# A minibinder against a Ruminococcus GNAT family protein

The binder covered a surface where strands and a helix of the target, a GNAT family protein from Ruminococcus, lay side by side. The surface was rich in aromatic and aliphatic side chains, with charged ones at its edges.

Target sequence: MGKIYFSKREYGTYEIGYTFNRNYQGNGYACESVGAFIRYAFDKIGARRIMAEIDVRNERSFKLCERLGMRREAEFKQVYPSKERGYNDFYIYAILKEEYSK

Starting binder, 86 residues: DEKKEMVELIKEFLKGLLKALAKREGVKDVSVDVEAGPDGKNYEVKFDFEFPNGKKVSLKTSINKDSDALDELLEKLPELIKKYKQ

Computed backbone of the complex, before any changes:
């Protein structure tokens, strides 16, 4: 099952967490949805920073983050339980307003 | 205010997702409505689809930290669209 969530953090930081299920792992879905989130947050809301949590096994998702201009800032080990047993590792990707406007 | 900001962000994310679905599955029109609950932690979501055959469908779900309701609807949505498109 995919996991999708949204959070506003302090100091103008907005977070999106996503792992799409197999039906939605195509480039069109993630690109349209994550791209729209980023654009609206920066252009309309005035966000300072956007971050995303991406499962390290989800290469399509974290490469999409890189294509959208986000940088890998962290790797968190064994943060959340997995349906396959054990725990999942996540990357943190982020982009700053000044990086988006460039 | 923060509730309004989150409502708009969630709407934009879901519109982007539905735009991709519409391109792929041949949906005629799609819209999303999002409403914040009283506690600011729950959001109600309504999808409205119109198909080329004139059929219209409304689907409801919710977003909150402790629920898989949105993810469950999204998992079933491609099959539902194929059903209504025929």
């Amino acid at each position: 099952m995919g996991k999708i969530y949204f959070s506003k953090r302090e100091y103008g930081t907005y977070e999106i967490g996503y792992t799409f299920n197999r039906n939605y792992q195509g480039n069109g879905y993630a690109c349209e949805s994550v791209g729209a989130f980023i654009r609206y947050a920066f252009d309309k809301i005035g966000a300072r920073r956007i971050m995303a949590e991406i499962d390290v096994r989800n290469e399509r998702s974290f490469k999409l983050c890189e294509r959208l201009g986000m940088r890998r800032e962290a790797e968190f080990k064994q943060v959340y339980p997995s349906k396959e047993r054990g725990y999942n590792d996540f990357y943190i990707y982020a982009i700053l307003k000044e990086e988006y406007s460039k | 205010d923060e509730k309004k900001e989150m409502v708009e962000l969630i709407k934009e994310f879901l519109k982007g997702l539905l735009k991709a679905l519409a391109k792929r599955e041949g949906v005629k029109d799609v819209s999303v409505d999002v409403e914040a609950g009283p506690d600011g932690k729950n959001y109600e979501v309504k999808f409205d689809f119109e198909f080329p055959n004139g059929k219209k469908v409304s689907l409801k779900t919710s977003i909150n930290k402790d629920s898989d309701a949105l993810d469950e609807l999204l998992e079933k949505l491609p099959e539902l669209i194929k059903k209504y498109k025929q």

Binder helix 1 lay across this surface, with L9 and F13 facing its nonpolar center, while strand 3 and helix 2 made further contacts. All structures and outcomes here are computed predictions, untested by experiment. Each mutant was made from, and compared with, the working design, meaning the most favorable sequence up to that point. Mutations always refer to binder residues.

## E12D

E12D was predicted to weaken binding greatly. In helix 1, E12 had rested against target Y40, and the mutant could not be placed reliably on the target. Aspartate keeps the charge but is shorter and less suited to a helix, either of which may have mattered.

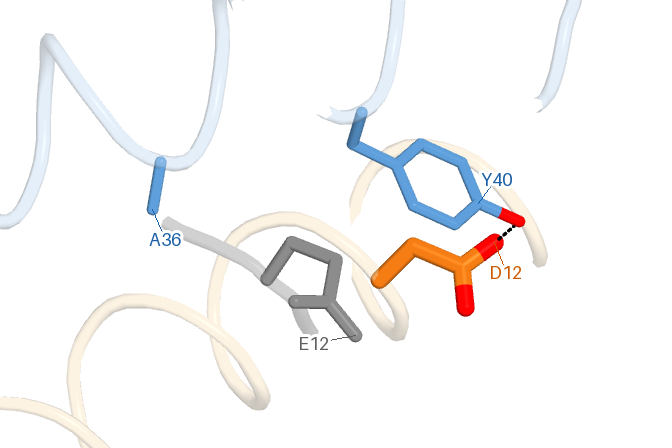
E12D beside target A36 and Y40, with the old side chain in gray, the new one in orange and target residues in blue. Dashes in these pictures mark polar contacts in a single prediction; a bond that most other predictions lack is treated as absent in the text.

## E12D + L17F

With E12D + L17F, predicted binding was much weaker. L17, also in helix 1, had touched target Y29, but this mutant's position was too uncertain to assign contacts. Since E12D alone did similar damage, little could be learned about phenylalanine.

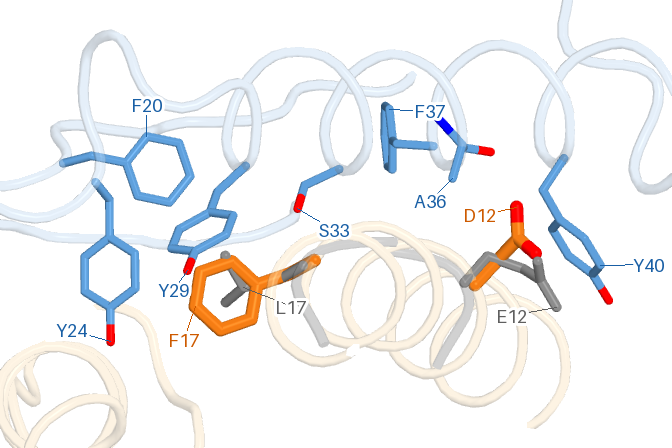
E12D + L17F with nearby target residues, including Y29, F37 and Y40.

## L9E + D71P

L9E + D71P was predicted to bind far worse. L9 had nestled among target Y14, F37, Y40, A41 and I45, and D71 in helix 2 had met target G2 and K3. No dependable binding arrangement emerged. Burying a charge and putting proline in a helix are both costly, so either could have been responsible.

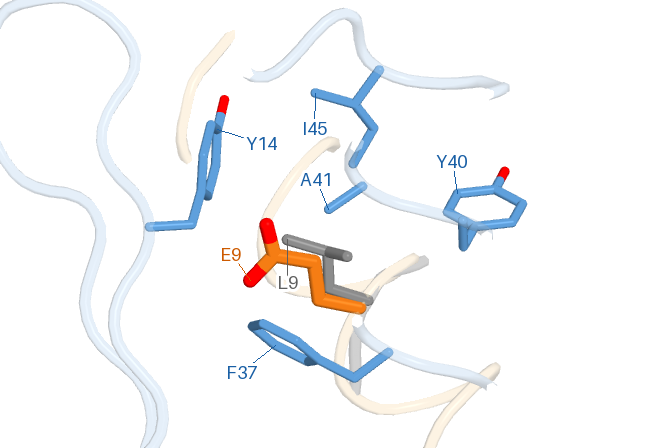
L9E, with the mutant laid onto the earlier pose, among target Y14, F37, Y40, A41 and I45.

## K65V

K65V was predicted to weaken binding. The loop lysine had no consistent contact with the target, and valine only grazed target I4 and Y5. Meanwhile, binder E2, M6 and L9 lost packing against target K8, Y14 and Y40 respectively, suggesting an indirect effect on how helix 1 sat.

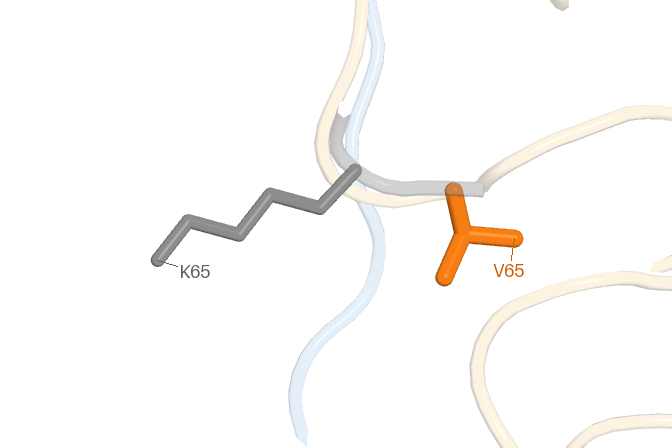
K65V, with the old binder laid onto the new pose and no target residue near enough to draw.

## E8F + F13T

Predicted binding was much weaker for E8F + F13T. In helix 1, E8 had leaned on target Y40, while F13 had filled a hollow lined by target I4, F6, I16, F20, S33, V34 and F37. The mutant had no trustworthy placement. Small, polar threonine probably could not fill that hollow, although E8F may have contributed.

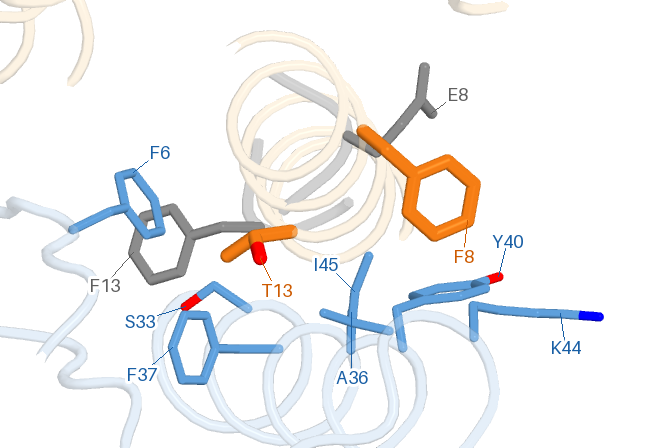
E8F + F13T with nearby target residues, including F6, F37 and Y40.

## P78L

P78L was predicted to strengthen binding greatly. Both residues touched target Y24 from helix 2, but leucine offers a larger nonpolar surface and restores a backbone NH, which plausibly steadied the helix. Binder K19 gained a salt bridge to target E32 and R24 reached target N27, though M6, L9 and F13 each shed some packing. This mutant became the working design.

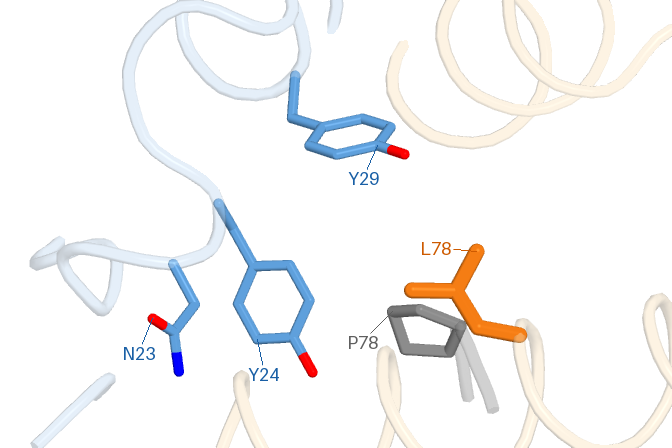
P78L beside target N23, Y24 and Y29.

## E8N + L70F

E8N + L70F was predicted to bind worse. N8 added a hydrogen bond to target Y40. In helix 2, F70 kept leucine's backbone hydrogen bond to target G2 and its contacts with I4 and F20, but lost target K3. Binder L74 also left target F20. The ring may have crowded this corner, though its effect was not isolated.

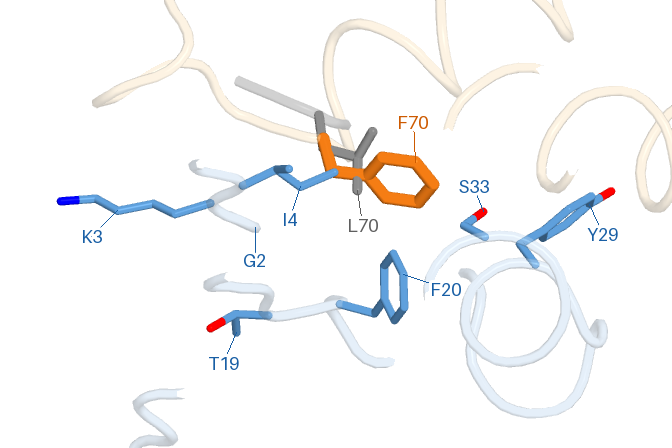
L70F among target residues including G2, K3, I4 and F20.

## M6Q + L70T

M6Q + L70T was predicted to weaken binding sharply. In helix 1, Q6 hydrogen-bonded to the backbone of target F6 but lost methionine's contact with target S7. T70 added a hydrogen bond to target G2 while giving up K3 and F20. Backbone pairing of binder K65 with target F6, and of binder D68 with target I4, also disappeared. The new polar bonds apparently did not repay these losses.

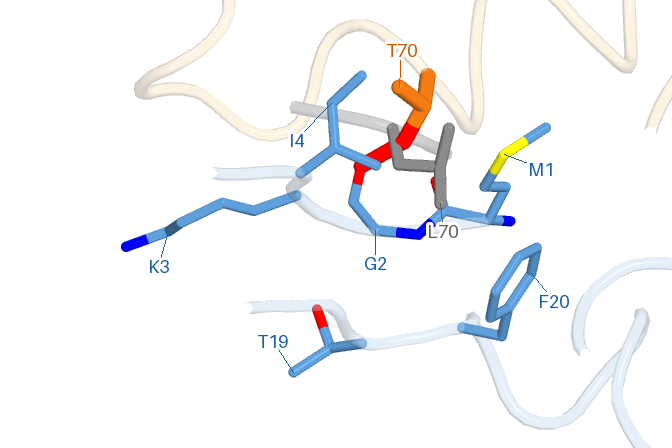
L70T among target residues including G2, K3, I4 and F20.

## L17M

Predicted binding was weaker with L17M. In the working design, leucine fitted against target F20, Y29 and S33. Methionine lost that packing and showed only a backbone hydrogen bond to S33. Both side chains are nonpolar, so leucine's compact, branched shape probably mattered.

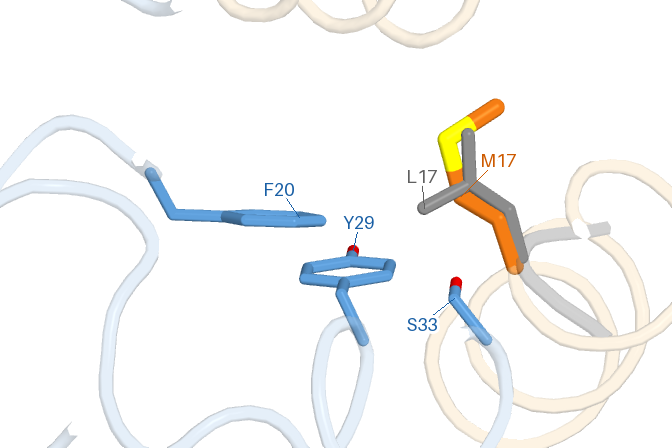
L17M beside target F20, Y29 and S33.

## E5M

E5M was predicted to bind worse. From helix 1, glutamate had formed a salt bridge with target K8 and a hydrogen bond with Y14, and had touched I45. Methionine lay against K8 and I45 but could make neither polar bond. A nonpolar side chain may be a poor match for this partly charged rim.

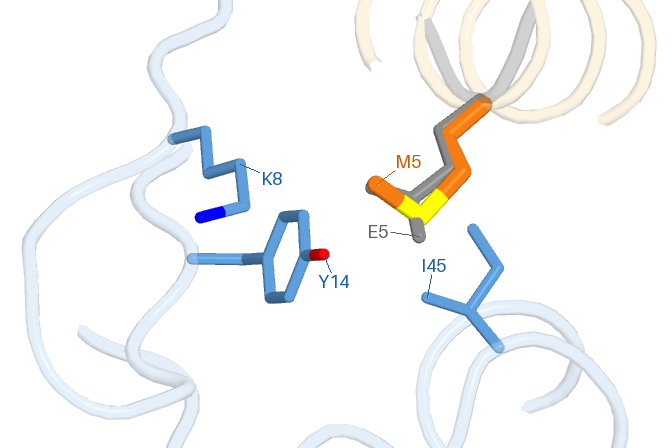
E5M beside target K8, Y14 and I45.

## L70P

L70P was predicted to weaken binding. Proline still touched target G2, K3, I4 and F20, but the backbone hydrogen bond to G2 vanished, consistent with proline having no NH to donate. Binder F13 also lost contact with target V34. Nonpolar contact alone was apparently not enough here.

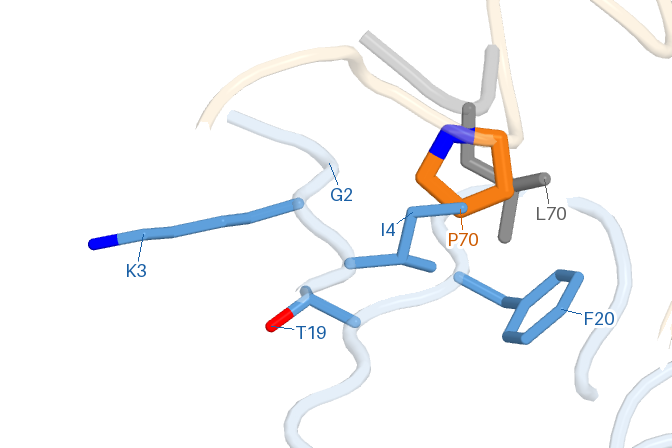
L70P beside target G2, K3, I4, T19 and F20.

## L18A + K23R

For L18A + K23R, predicted binding was stronger. Neither helix 1 position had made lasting contact with the target, and A18 still made none. R23, however, took over the salt bridge to target E32 from binder K19. The binder loop also shifted, with S67 replacing D68 as backbone partner of target I4, and D66 meeting target Y5. Arginine's reach offers a plausible explanation, but L18A could have helped indirectly. Both mutations entered the working design.

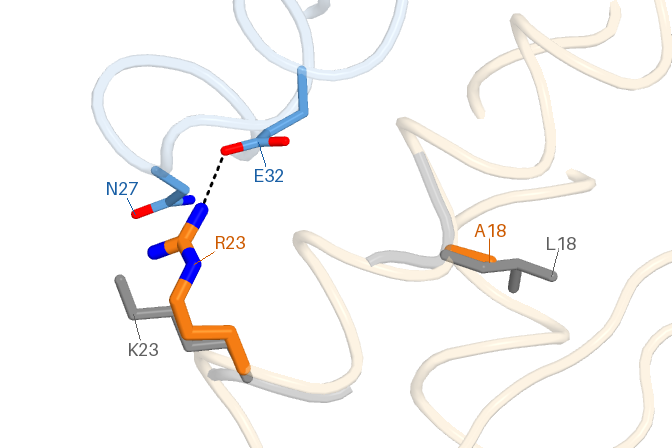
L18A + K23R, with target N27 and E32.

## M6F + D66E

M6F + D66E was predicted to bind worse. The new phenylalanine kept methionine's contacts with target F6 and S7 and added K8, while E66 in the loop still touched target Y5. These contacts did not explain the decline.

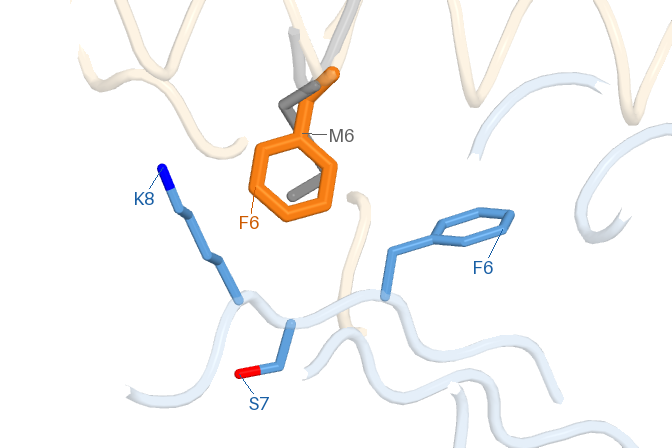
M6F beside target F6, S7 and K8.

## V7A + K65V

V7A + K65V was predicted to strengthen binding. Position 7 in helix 1 stayed clear of the target. V65 kept the packing and backbone pairing with target F6 that lysine had acquired by this stage, though another hydrogen bond to F6 was lost. Binder E5, L9 and F13 gained contact with target Y14, Y40 and F37 respectively.

K65V alone had been unfavorable in the starting design. Valine favors an extended backbone and may have suited the loop once it paired with the target strand, but V7A could also account for the difference. The pair was carried into the working design.

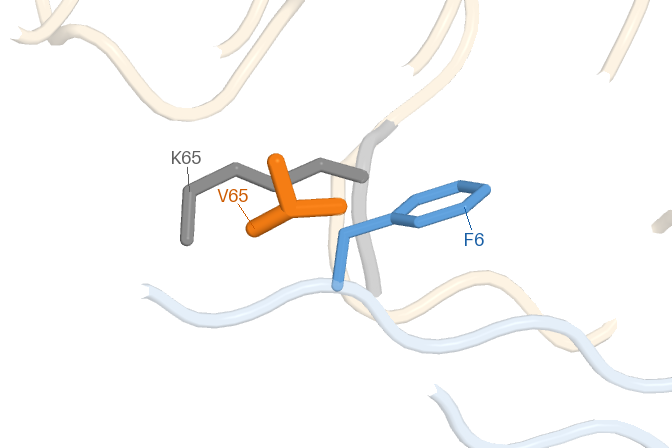
K65V beside target F6.

## E12K + L17Y

Predicted binding was far weaker with E12K + L17Y. K12 still met target Y40, despite the reversed charge. Y17 kept target Y29 but lost F20, as methionine had. Binder F13 lost target F37, and V65 lost its backbone pairing. The bulky tyrosine may have unseated helix 1, though lysine could share the blame.

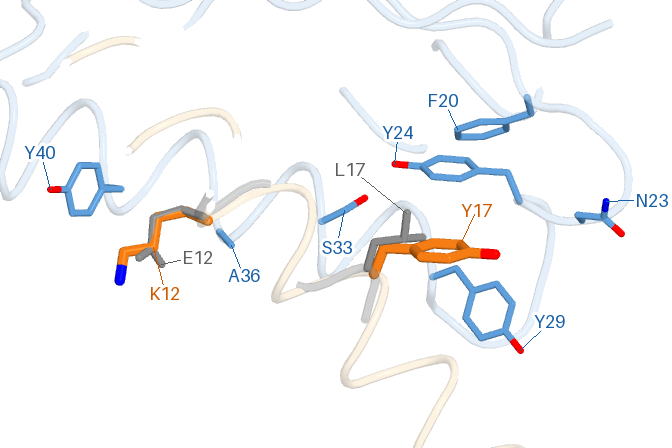
E12K + L17Y with nearby target residues, including F20, Y29 and Y40.

## E5D + A69S

E5D + A69S left predicted binding about the same. The shorter D5 touched target I45 but no longer bonded to K8 or Y14. In the loop, S69 skimmed target G2 just as alanine had. Glutamate's polar bonds thus seemed dispensable here, unless serine compensated, and the penalty for E5M may have reflected the loss of charge more generally. The working design was unchanged.

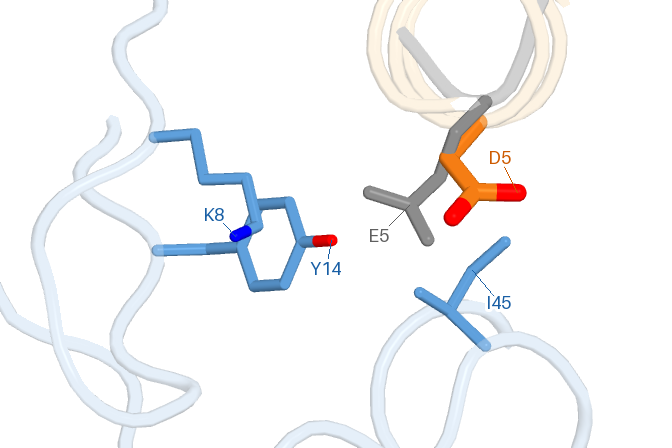
E5D beside target K8, Y14 and I45.

## L9P + I63L

L9P + I63L was predicted to bind much worse. P9 retained target F37 and Y40 but lost Y14, A41 and I45, and binder E5 also came away from Y14 and I45. In strand 3, L63 touched target I4 as isoleucine had. Proline, which likely underfilled the pocket and distorted helix 1, was the more probable cause, although it was not tried alone.

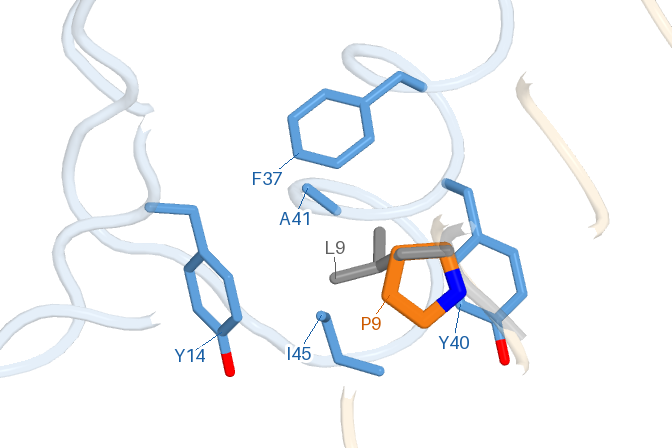
L9P among target Y14, F37, Y40, A41 and I45.

## E2D + D66T

E2D + D66T was predicted to weaken binding markedly. Near the start of helix 1, D2 kept the salt bridge to target K8 but lost glutamate's packing against it. T66 still touched target Y5, while neighboring S67 lost its backbone bond to target I4. Both losses may have contributed, though they hardly explained so large a drop.

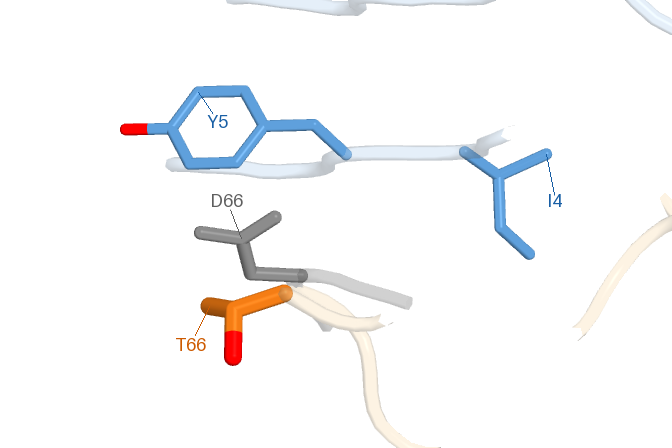
D66T beside target I4 and Y5.

## The final design

The best design overall carried V7A + L18A + K23R + K65V + P78L. It was predicted to bind far better than the starting binder, and its interface was modelled with confidence.

Final binder sequence: DEKKEMAELIKEFLKGLAKALARREGVKDVSVDVEAGPDGKNYEVKFDFEFPNGKKVSLKTSINVDSDALDELLEKLLELIKKYKQ

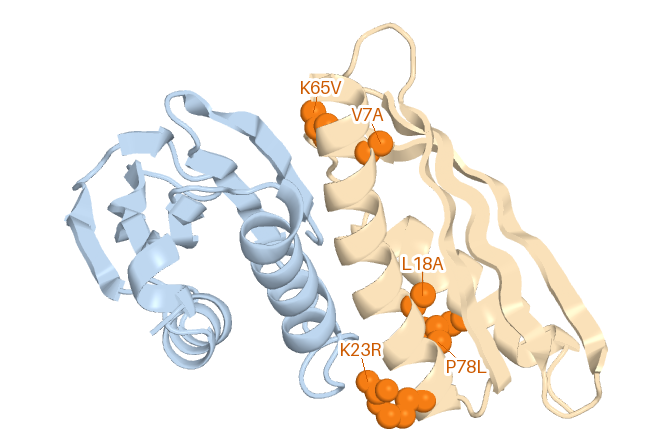
The final complex, with the target in pale blue, the binder in pale orange and side chains differing from the start as orange spheres.

## What this target wants

The predictions favored a nonpolar center on binder helix 1: leucine at 9 for the pocket around target Y14, F37 and I45, phenylalanine at 13 for the hollow between target F6 and F37, and methionine at 6 against target F6. Evidence for these came from contacts and double mutants. Leucine was also preferred at 17 and 70, both against target F20, and at 78 against target Y24, where it gave the clearest single gain.

Around that center, the predictions favored glutamate at binder 12 against target Y40, acidic residues at 2 and 5 near target K8, and arginine at 23 opposite target E32. They also favored backbone pairing of the binder loop at 65 and 67 with target F6 and I4, although valine at 65 depended on its context.

Changes to avoid, on the same predictions, included proline in the interface helices, polar replacements in the nonpolar center, aromatic rings at 17 or 70, and shortening E12. Extra hydrogen bonds or contacts did not by themselves make a better design.